Side-chain preferences of a nanobody modelled against the phosphocarrier protein HPr

The target is the phosphocarrier protein HPr from Bacillota, with the sequence: MVQKTVIIKAEAGIHARPASLLVQKATSFPCDLTLQKGEKSVNLKSIMGVMSLGIRQGDEVRVTANGNGEEEALETIIKMIEEMR

The binder is a nanobody of 126 residues, with the starting sequence: QVQLVESGGGLVQAGGSLRLSCAASGRTDGIAAVGWYRQAPGKQRELVAVILSSGSTFYGDFVKGRFTISRGNAKNTVYLQMNSLSVEDTAVYYCAAVVFGGPGRRSNPGNPVDYWGQGTQVTVSS

Here is the predicted structure of the unmutated complex.
Amino acid sequence: MVQKTVIIKAEAGIHARPASLLVQKATSFPCDLTLQKGEKSVNLKSIMGVMSLGIRQGDEVRVTANGNGEEEALETIIKMIEEMR
Amino acid sequence: QVQLVESGGGLVQAGGSLRLSCAASGRTDGIAAVGWYRQAPGKQRELVAVILSSGSTFYGDFVKGRFTISRGNAKNTVYLQMNSLSVEDTAVYYCAAVVFGGPGRRSNPGNPVDYWGQGTQVTVSS
């Protein structure tokens, strides 16, 4: 199990379009992926889940990857989040 | 554990309306979102509508204002009001739920939610 915290820089946060892209990529990995804001966590492979967190600019979020390919999955997902404008 | 039971599917003529219901039971206090997906033969499940615990709603592009998702007062029930139905809306409609703190799930490409209902058939005839 690996995890990393990132601050959301995207001005509009993680809304439906960036959420859809993130979820699409997350679904390509065989490991479990979790997105957390505060005490709330959701399946990162779920568009409904990701949107339910209401992530805005400046929020701190944690990504957790657990299973086969966890390190590659974490690195890829974190890079995508960091590159959101 | 959350159980989702759909109802309200059936046969309807093009241009008609249908209201689907989804009753949630079990540990419903952690539900983050409830929504509807649909699957036509030979296609992947696609998001129809979602209502968040905050009350915010989102719709798939194909909905184009024809469907409305809402939450009932008396119980853990979510409705999908479907108006102006066409043959292209023919599909199995699945209620779906996501929970906060959901268990790490076994990875399965294409499994977008924590819980699925059994599905209810909607058939639109011309």
């Amino acid at each position: 199990m690996v995890q990393k915290t990132v601050i959301i820089k995207a001005e509009a946060g993680i809304h439906a379009r960036p959420a859809s892209l993130l979820v699409q990529k997350a679904t390509s990995f065989p490991c479990d992926l979790t997105l957390q804001k505060g005490e709330k966590s959701v399946n990162l492979k779920s568009i409904m889940g990701v949107m339910s967190l209401g992530i805005r600019q400046g929020d701190e979020v944690r990504v957790t990857a657990n299973g086969n390919g966890e390190e590659e999955a974490l690195e890829t997902i974190i890079k995508m989040i960091e590159e959101m404008r | 554990q959350v159980q989702l039971v759909e109802s309200g599917g059936g046969l309807v003529q093009a241009g008609g309306s249908l209201r689907l219901s989804c009753a949630a039971s079990g540990r419903t206090d952690g539900i983050a979102a409830v929504g509807w997906y649909r699957q036509a033969p030979g296609k992947q499940r696609e998001l129809v509508a979602v209502i968040l615990s905050s009350g915010s709603t989102f719709y798939g592009d194909f909905v184009k204002g024809r469907f409305t998702i809402s939450r009932g007062n008396a119980k853990n029930t979510v409705y999908l009001q479907m108006n102006s139905l066409s043959v292209e809306d023919t599909a199995v409609y699945y209620c779906a739920a996501v929970v906060f703190g959901g268990p790490g799930r076994r990875s399965n490409p294409g499994n977008p939610v924590d819980y699925w209902g059994q599905g209810t058939q909607v058939t639109v005839s011309s």

The site on HPr combines a helical patch, including I47, M48, G49, M51, S52 and L53, with the loop residue S46 and a strand running from K40 to N43. In the starting design, binder residues Y37, L47, V50, A96 and V98 surround target M48, while CDR2 meets target M51 and S52 and CDR3 reaches the strand. Residues are numbered sequentially along each chain, without an antibody scheme. Every complex described here is a computed model, and every binding outcome is a prediction rather than a measurement. Each variant is made from, and compared with, the best design so far, called the incumbent.

1. The first variant combines A33M in CDR1 with F100W in CDR3. The alanine grazes target M48 and S52, and the phenylalanine rests on target K40 and V42. The variant scores far below the incumbent. It yields no reliable pose, so crowding by the larger side chains is only a possibility, and neither mutation can be singled out.

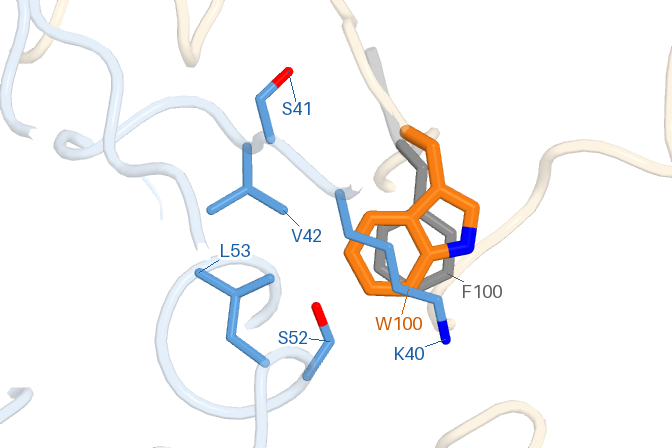
F100W near target K40, V42, S52 and L53, with the variant laid onto the earlier pose, the old side chain gray, the new one orange and target residues blue. Here and below, any dashes link polar atoms that lie close in one sampled model; only those that persist from model to model count as bonds in the text.

2. V50K in CDR2 and V98Y in CDR3 replace valines that both contact target M48, the latter also touching G49. This pair scores far below the incumbent, and its placement on HPr is uncertain. A charged amine and a bulky phenol could each disturb the nonpolar surroundings of the methionine.

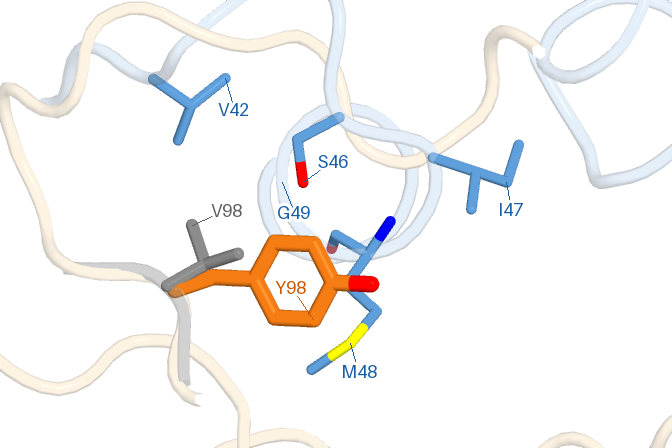
V98Y, laid onto the earlier pose, beside target I47, M48 and G49.

3. V50I is paired with the CDR3 mutation A96D, again at two positions lying against target M48. The result is about level with the incumbent, which stays. Binder I50 reaches target I47 as well as M48, while D96 only brushes M48. The pose shifts: binder F58 gains target S20 and I47, binder L47 leaves M48, and binder P112 exchanges its hydrogen bond to target S46 for contact with V42. These gains and losses may cancel.

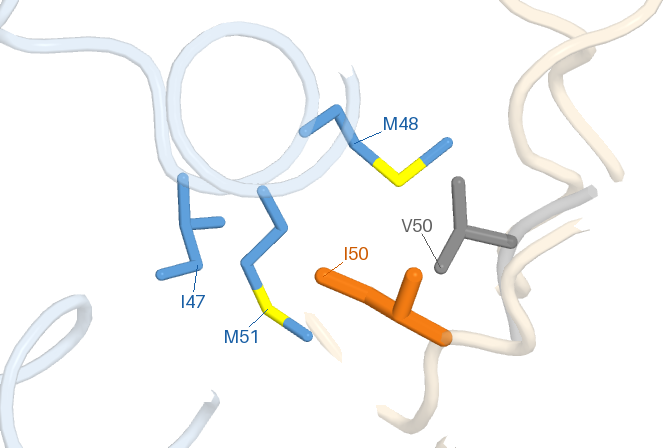
V50I with target I47, M48 and M51.

4. F100E puts a carboxylate in place of the ring that lies on target K40 and V42. The variant scores below the incumbent and has no dependable pose. Although a target lysine is nearby, nonpolar contact with its aliphatic stem and with V42 probably matters more than an opposite charge.

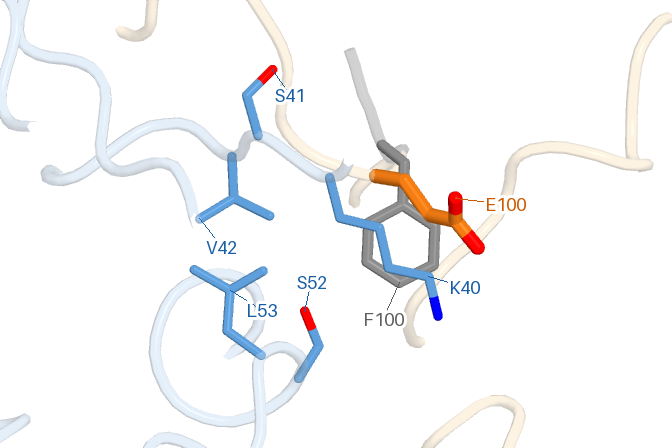
F100E, laid onto the earlier pose, near target K40, V42, S52 and L53.

5. F100W, now alone, enlarges the same ring on target K40 and V42. It scores on a par with the incumbent and is not kept. The indole contacts target K40, S52 and L53, while binder L47 loses target M48. A larger aromatic appears tolerable here, which points to A33M, alone or in combination, as the liability in variant 1.

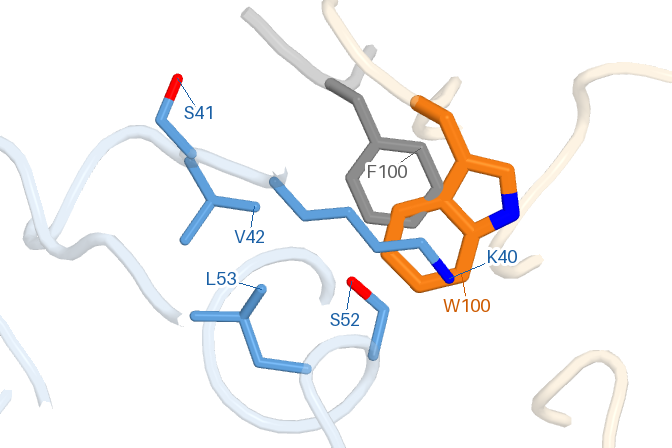
F100W among target K40, V42, S52 and L53.

6. A32V adds two methyl groups to a CDR1 residue in marginal contact with target S52. The variant falls far below the incumbent, with no trustworthy placement. So slight a contact does not explain the loss, though a β-branched side chain may fit poorly within the binder's own loop.

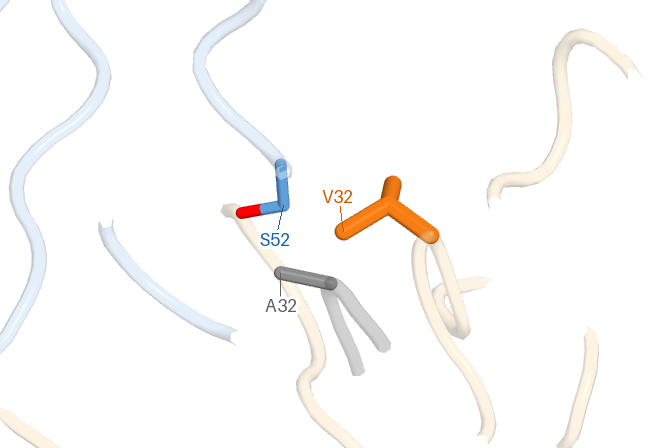
A32V beside target S52.

7. V99S makes a CDR3 residue that skims target S41 smaller and polar. Scoring above the incumbent, this variant takes its place. The serine itself still only skims S41, but binder F100 gains target S52, binder P112 settles against target S46, and the backbone of binder N111 hydrogen-bonds to target N43. Binder L47 loses target M48. The benefit seems indirect, perhaps arising from a better-seated loop.

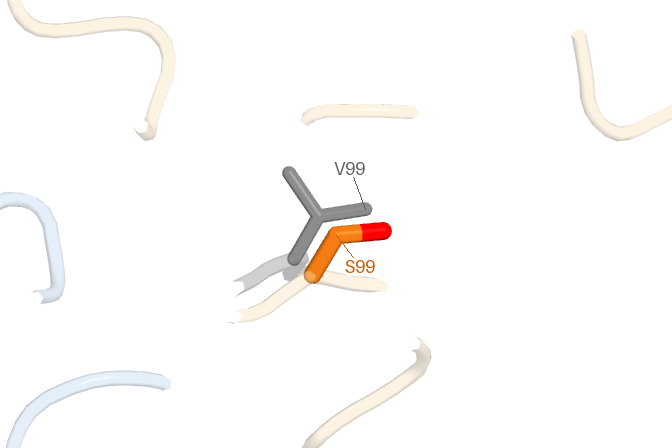
V99S, with no target residue close enough to be drawn.

8. A96F introduces a ring where the incumbent's alanine lightly touches target M48. The variant scores far below the incumbent and cannot be placed with confidence. Since aspartate is tolerated here alongside V50I, excess bulk is the likely cause.

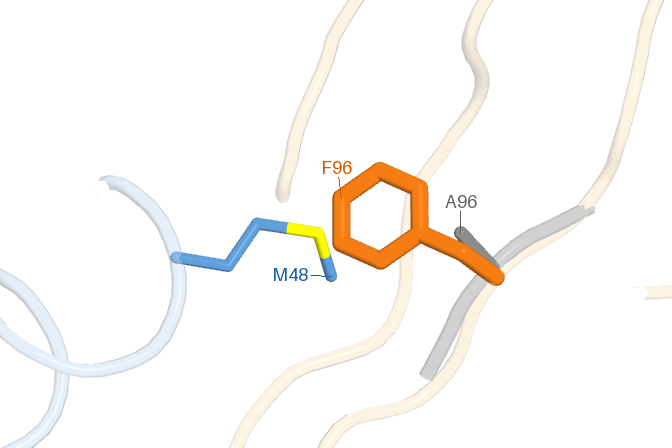
A96F, laid onto the earlier pose, beside target M48.

9. F58L in CDR2 accompanies G101R in CDR3. The phenylalanine contacts target A16 and M51, and the glycine hydrogen-bonds through its backbone to target S41. Together the mutations score below the incumbent. Binder R101 keeps those bonds, but L58 makes only glancing contact with target A16, I47 and M51. Looser packing is a plausible cause, although a cost from replacing glycine cannot be excluded.

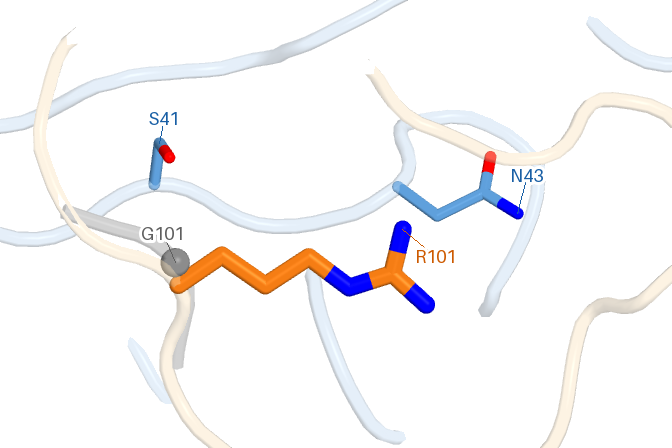
G101R with target S41 and N43.

10. V98D places an acid where valine sits against target M48. It scores far below the incumbent, and no credible pose emerges. Burying a carboxylate beside methionine would strip away its water without supplying a polar partner, which may account for the loss.

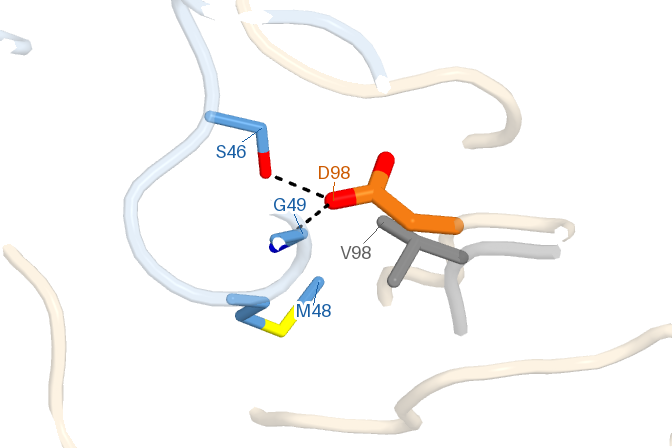
V98D with target S46, M48 and G49.

11. F100V and S107D both alter CDR3. The phenylalanine now spans target K40, V42, S52 and L53, while the serine touches target V42 and N43 and hydrogen-bonds to the N43 backbone. The variant lands far below the incumbent, its pose unresolved. Valine may be too short to bridge strand and helix, and aspartate may fit poorly against the strand, but the two effects cannot be separated.

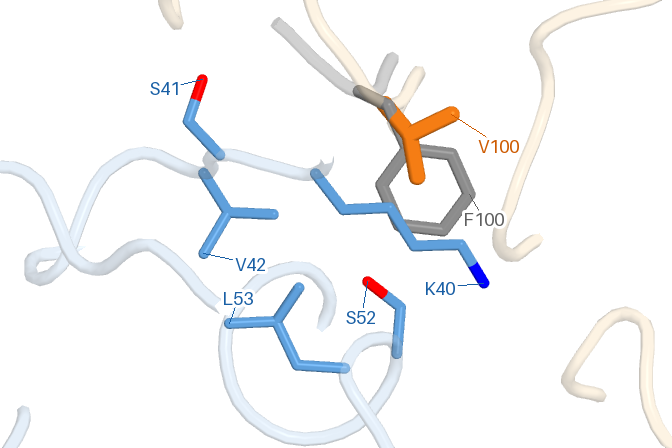
F100V among target K40, V42, S52 and L53.

12. R106S shortens a CDR3 arginine that has only a faint contact with target D32. This variant scores above the incumbent and succeeds it. Binder S106 lies against target V42 and N43, suggesting that a small, neutral side chain lets this part of the loop sit closer to the strand.

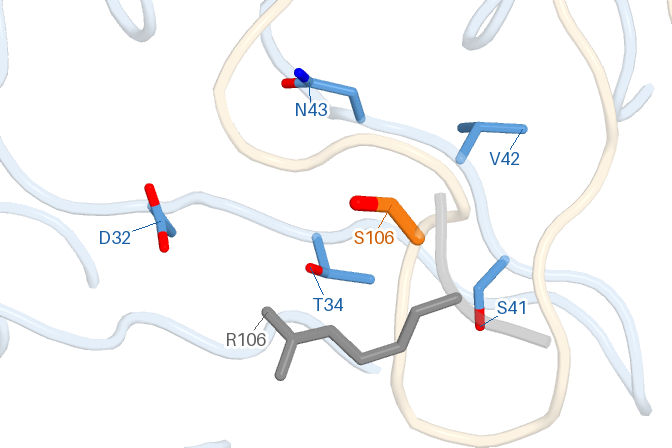
R106S with target D32, V42 and N43.

13. V50I and L52I install isoleucines in CDR2, where the valine contacts target M48 and the leucine contacts target M51 and S52. The pair scores above the incumbent and is carried forward. Binder I50 adds target I47, while I52 keeps the leucine's partners. Fuller nonpolar packing on the helix is a reasonable explanation, but neither mutation is tested alone.

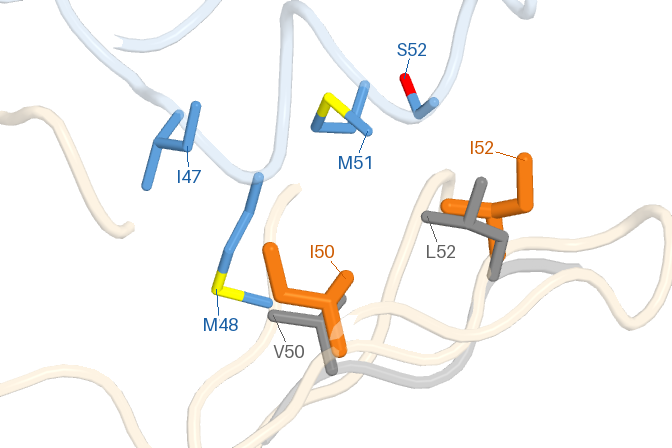
L52I and V50I against target I47, M48, M51 and S52.

14. A97W and V98L enlarge neighbouring CDR3 residues, of which the alanine scarcely reaches target M48 and the valine rests on it. The variant scores far below the incumbent. Binder L98 retains M48, whereas W97 finds no stable partner. Backbone hydrogen bonds to target S41 appear at binder G101 and R105, but binder G104, N108 and P109 lose interactions with target S41, N43 and D32, respectively. The added bulk probably rearranges the loop.

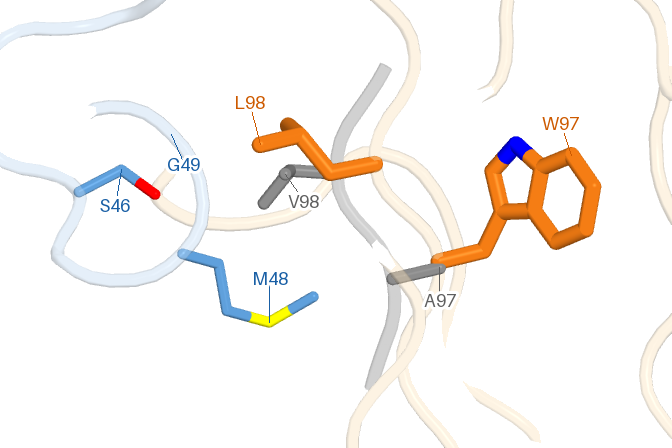
V98L and A97W near target S46, M48 and G49.

15. A96T modestly enlarges the alanine that now lies against target M48. The variant scores about level with the incumbent and is set aside. Threonine keeps the same contact, consistent with room for a small side chain but not for a phenyl ring.

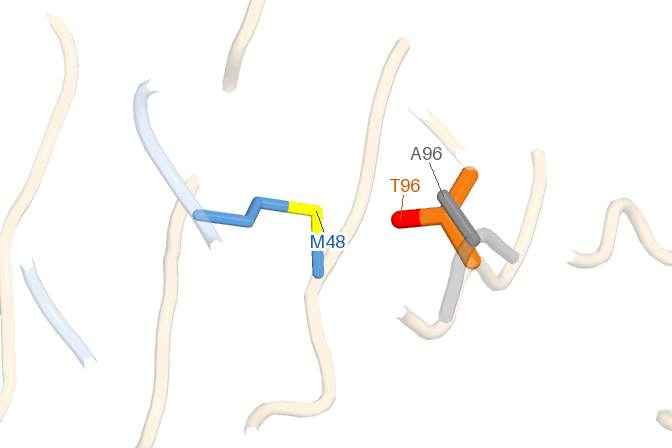
A96T beside target M48.

16. G102M and P109K change two CDR3 residues whose backbones hydrogen-bond to target S41 and N43, respectively; the proline also contacts target D32. The outcome is essentially a tie, and the incumbent remains. Binder M102 only grazes S41, and K109 has no persistent contact. Binder G104 and N108 lose hydrogen bonds to target S41 and N43, and binder S106 leaves target V42. The contacts do not explain why these losses cost so little.

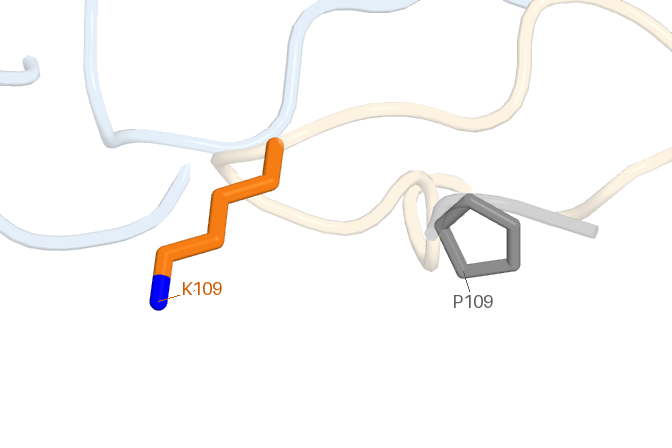
P109K, with the old binder laid onto the new pose and no target residue near enough to be drawn.

17. S106K replaces the serine lying on target V42 and N43 with a long cationic side chain. It scores below the incumbent. The lysine makes no lasting contact with HPr, and binder G104 loses its backbone hydrogen bonds to target Q36 and S41. Lysine and arginine thus both trail serine, which suggests that length, positive charge or both are unfavourable here.

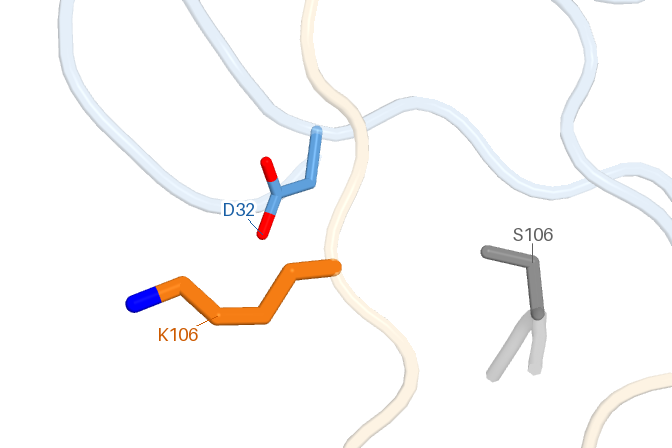
S106K near target D32, with the old binder laid onto the new pose.

18. G101N adds an amide side chain to the glycine whose backbone pairs with that of target S41. The variant scores below the incumbent. Asparagine keeps the pairing and adds its own hydrogen bonds to S41, while binder G104 bonds to target N43 and binder P112 meets target K45. However, binder A33 and A96 lose target M48, and binder F100 loses target V42. The new polar contacts apparently fail to repay the lost nonpolar packing.

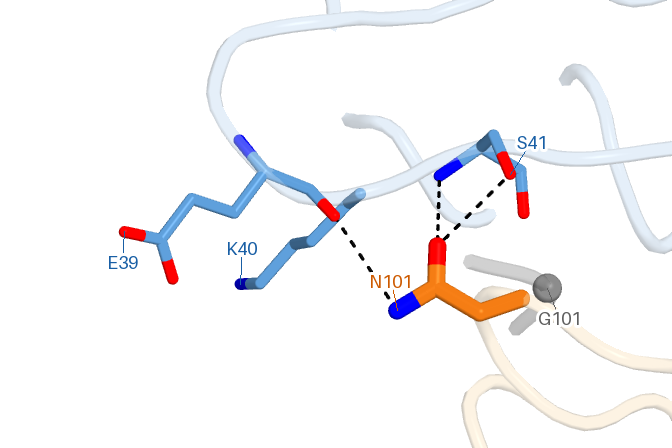
G101N with target E39, K40 and S41.

The best design overall is variant 13, which carries V50I, L52I, V99S and R106S. It scores far above the starting design in predicted binding, and its interface is modelled with confidence.

Its sequence is: QVQLVESGGGLVQAGGSLRLSCAASGRTDGIAAVGWYRQAPGKQRELVAIIISSGSTFYGDFVKGRFTISRGNAKNTVYLQMNSLSVEDTAVYYCAAVSFGGPGRSSNPGNPVDYWGQGTQVTVSS

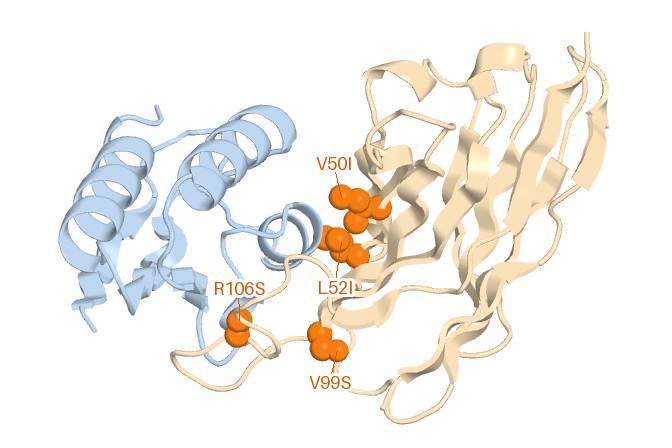
The final complex, with HPr in pale blue, the nanobody in pale orange and the side chains that differ from the start as orange spheres.

The predictions favor a binder that closely encloses target M48, here with A33, Y37, I50, A96 and V98. Binder position 96 suits a small residue and position 98 a compact nonpolar one, while the CDR1 alanines at 32 and 33 are best left small. Isoleucines at binder positions 50 and 52, taken together, cover target I47, M48, M51 and S52, with binder F58 also resting on M51. Binder position 100 favors an aromatic ring able to reach both strand and helix.

Along the target strand, the models favor backbone hydrogen bonds from CDR3 to S41 and N43, with glycine at binder position 101 and serines at 99 and 106. They disfavor a ring at binder position 96, an acid at 98 or 100, a long cationic side chain at 106, and extra hydrogen bonds gained at the expense of packing around target M48.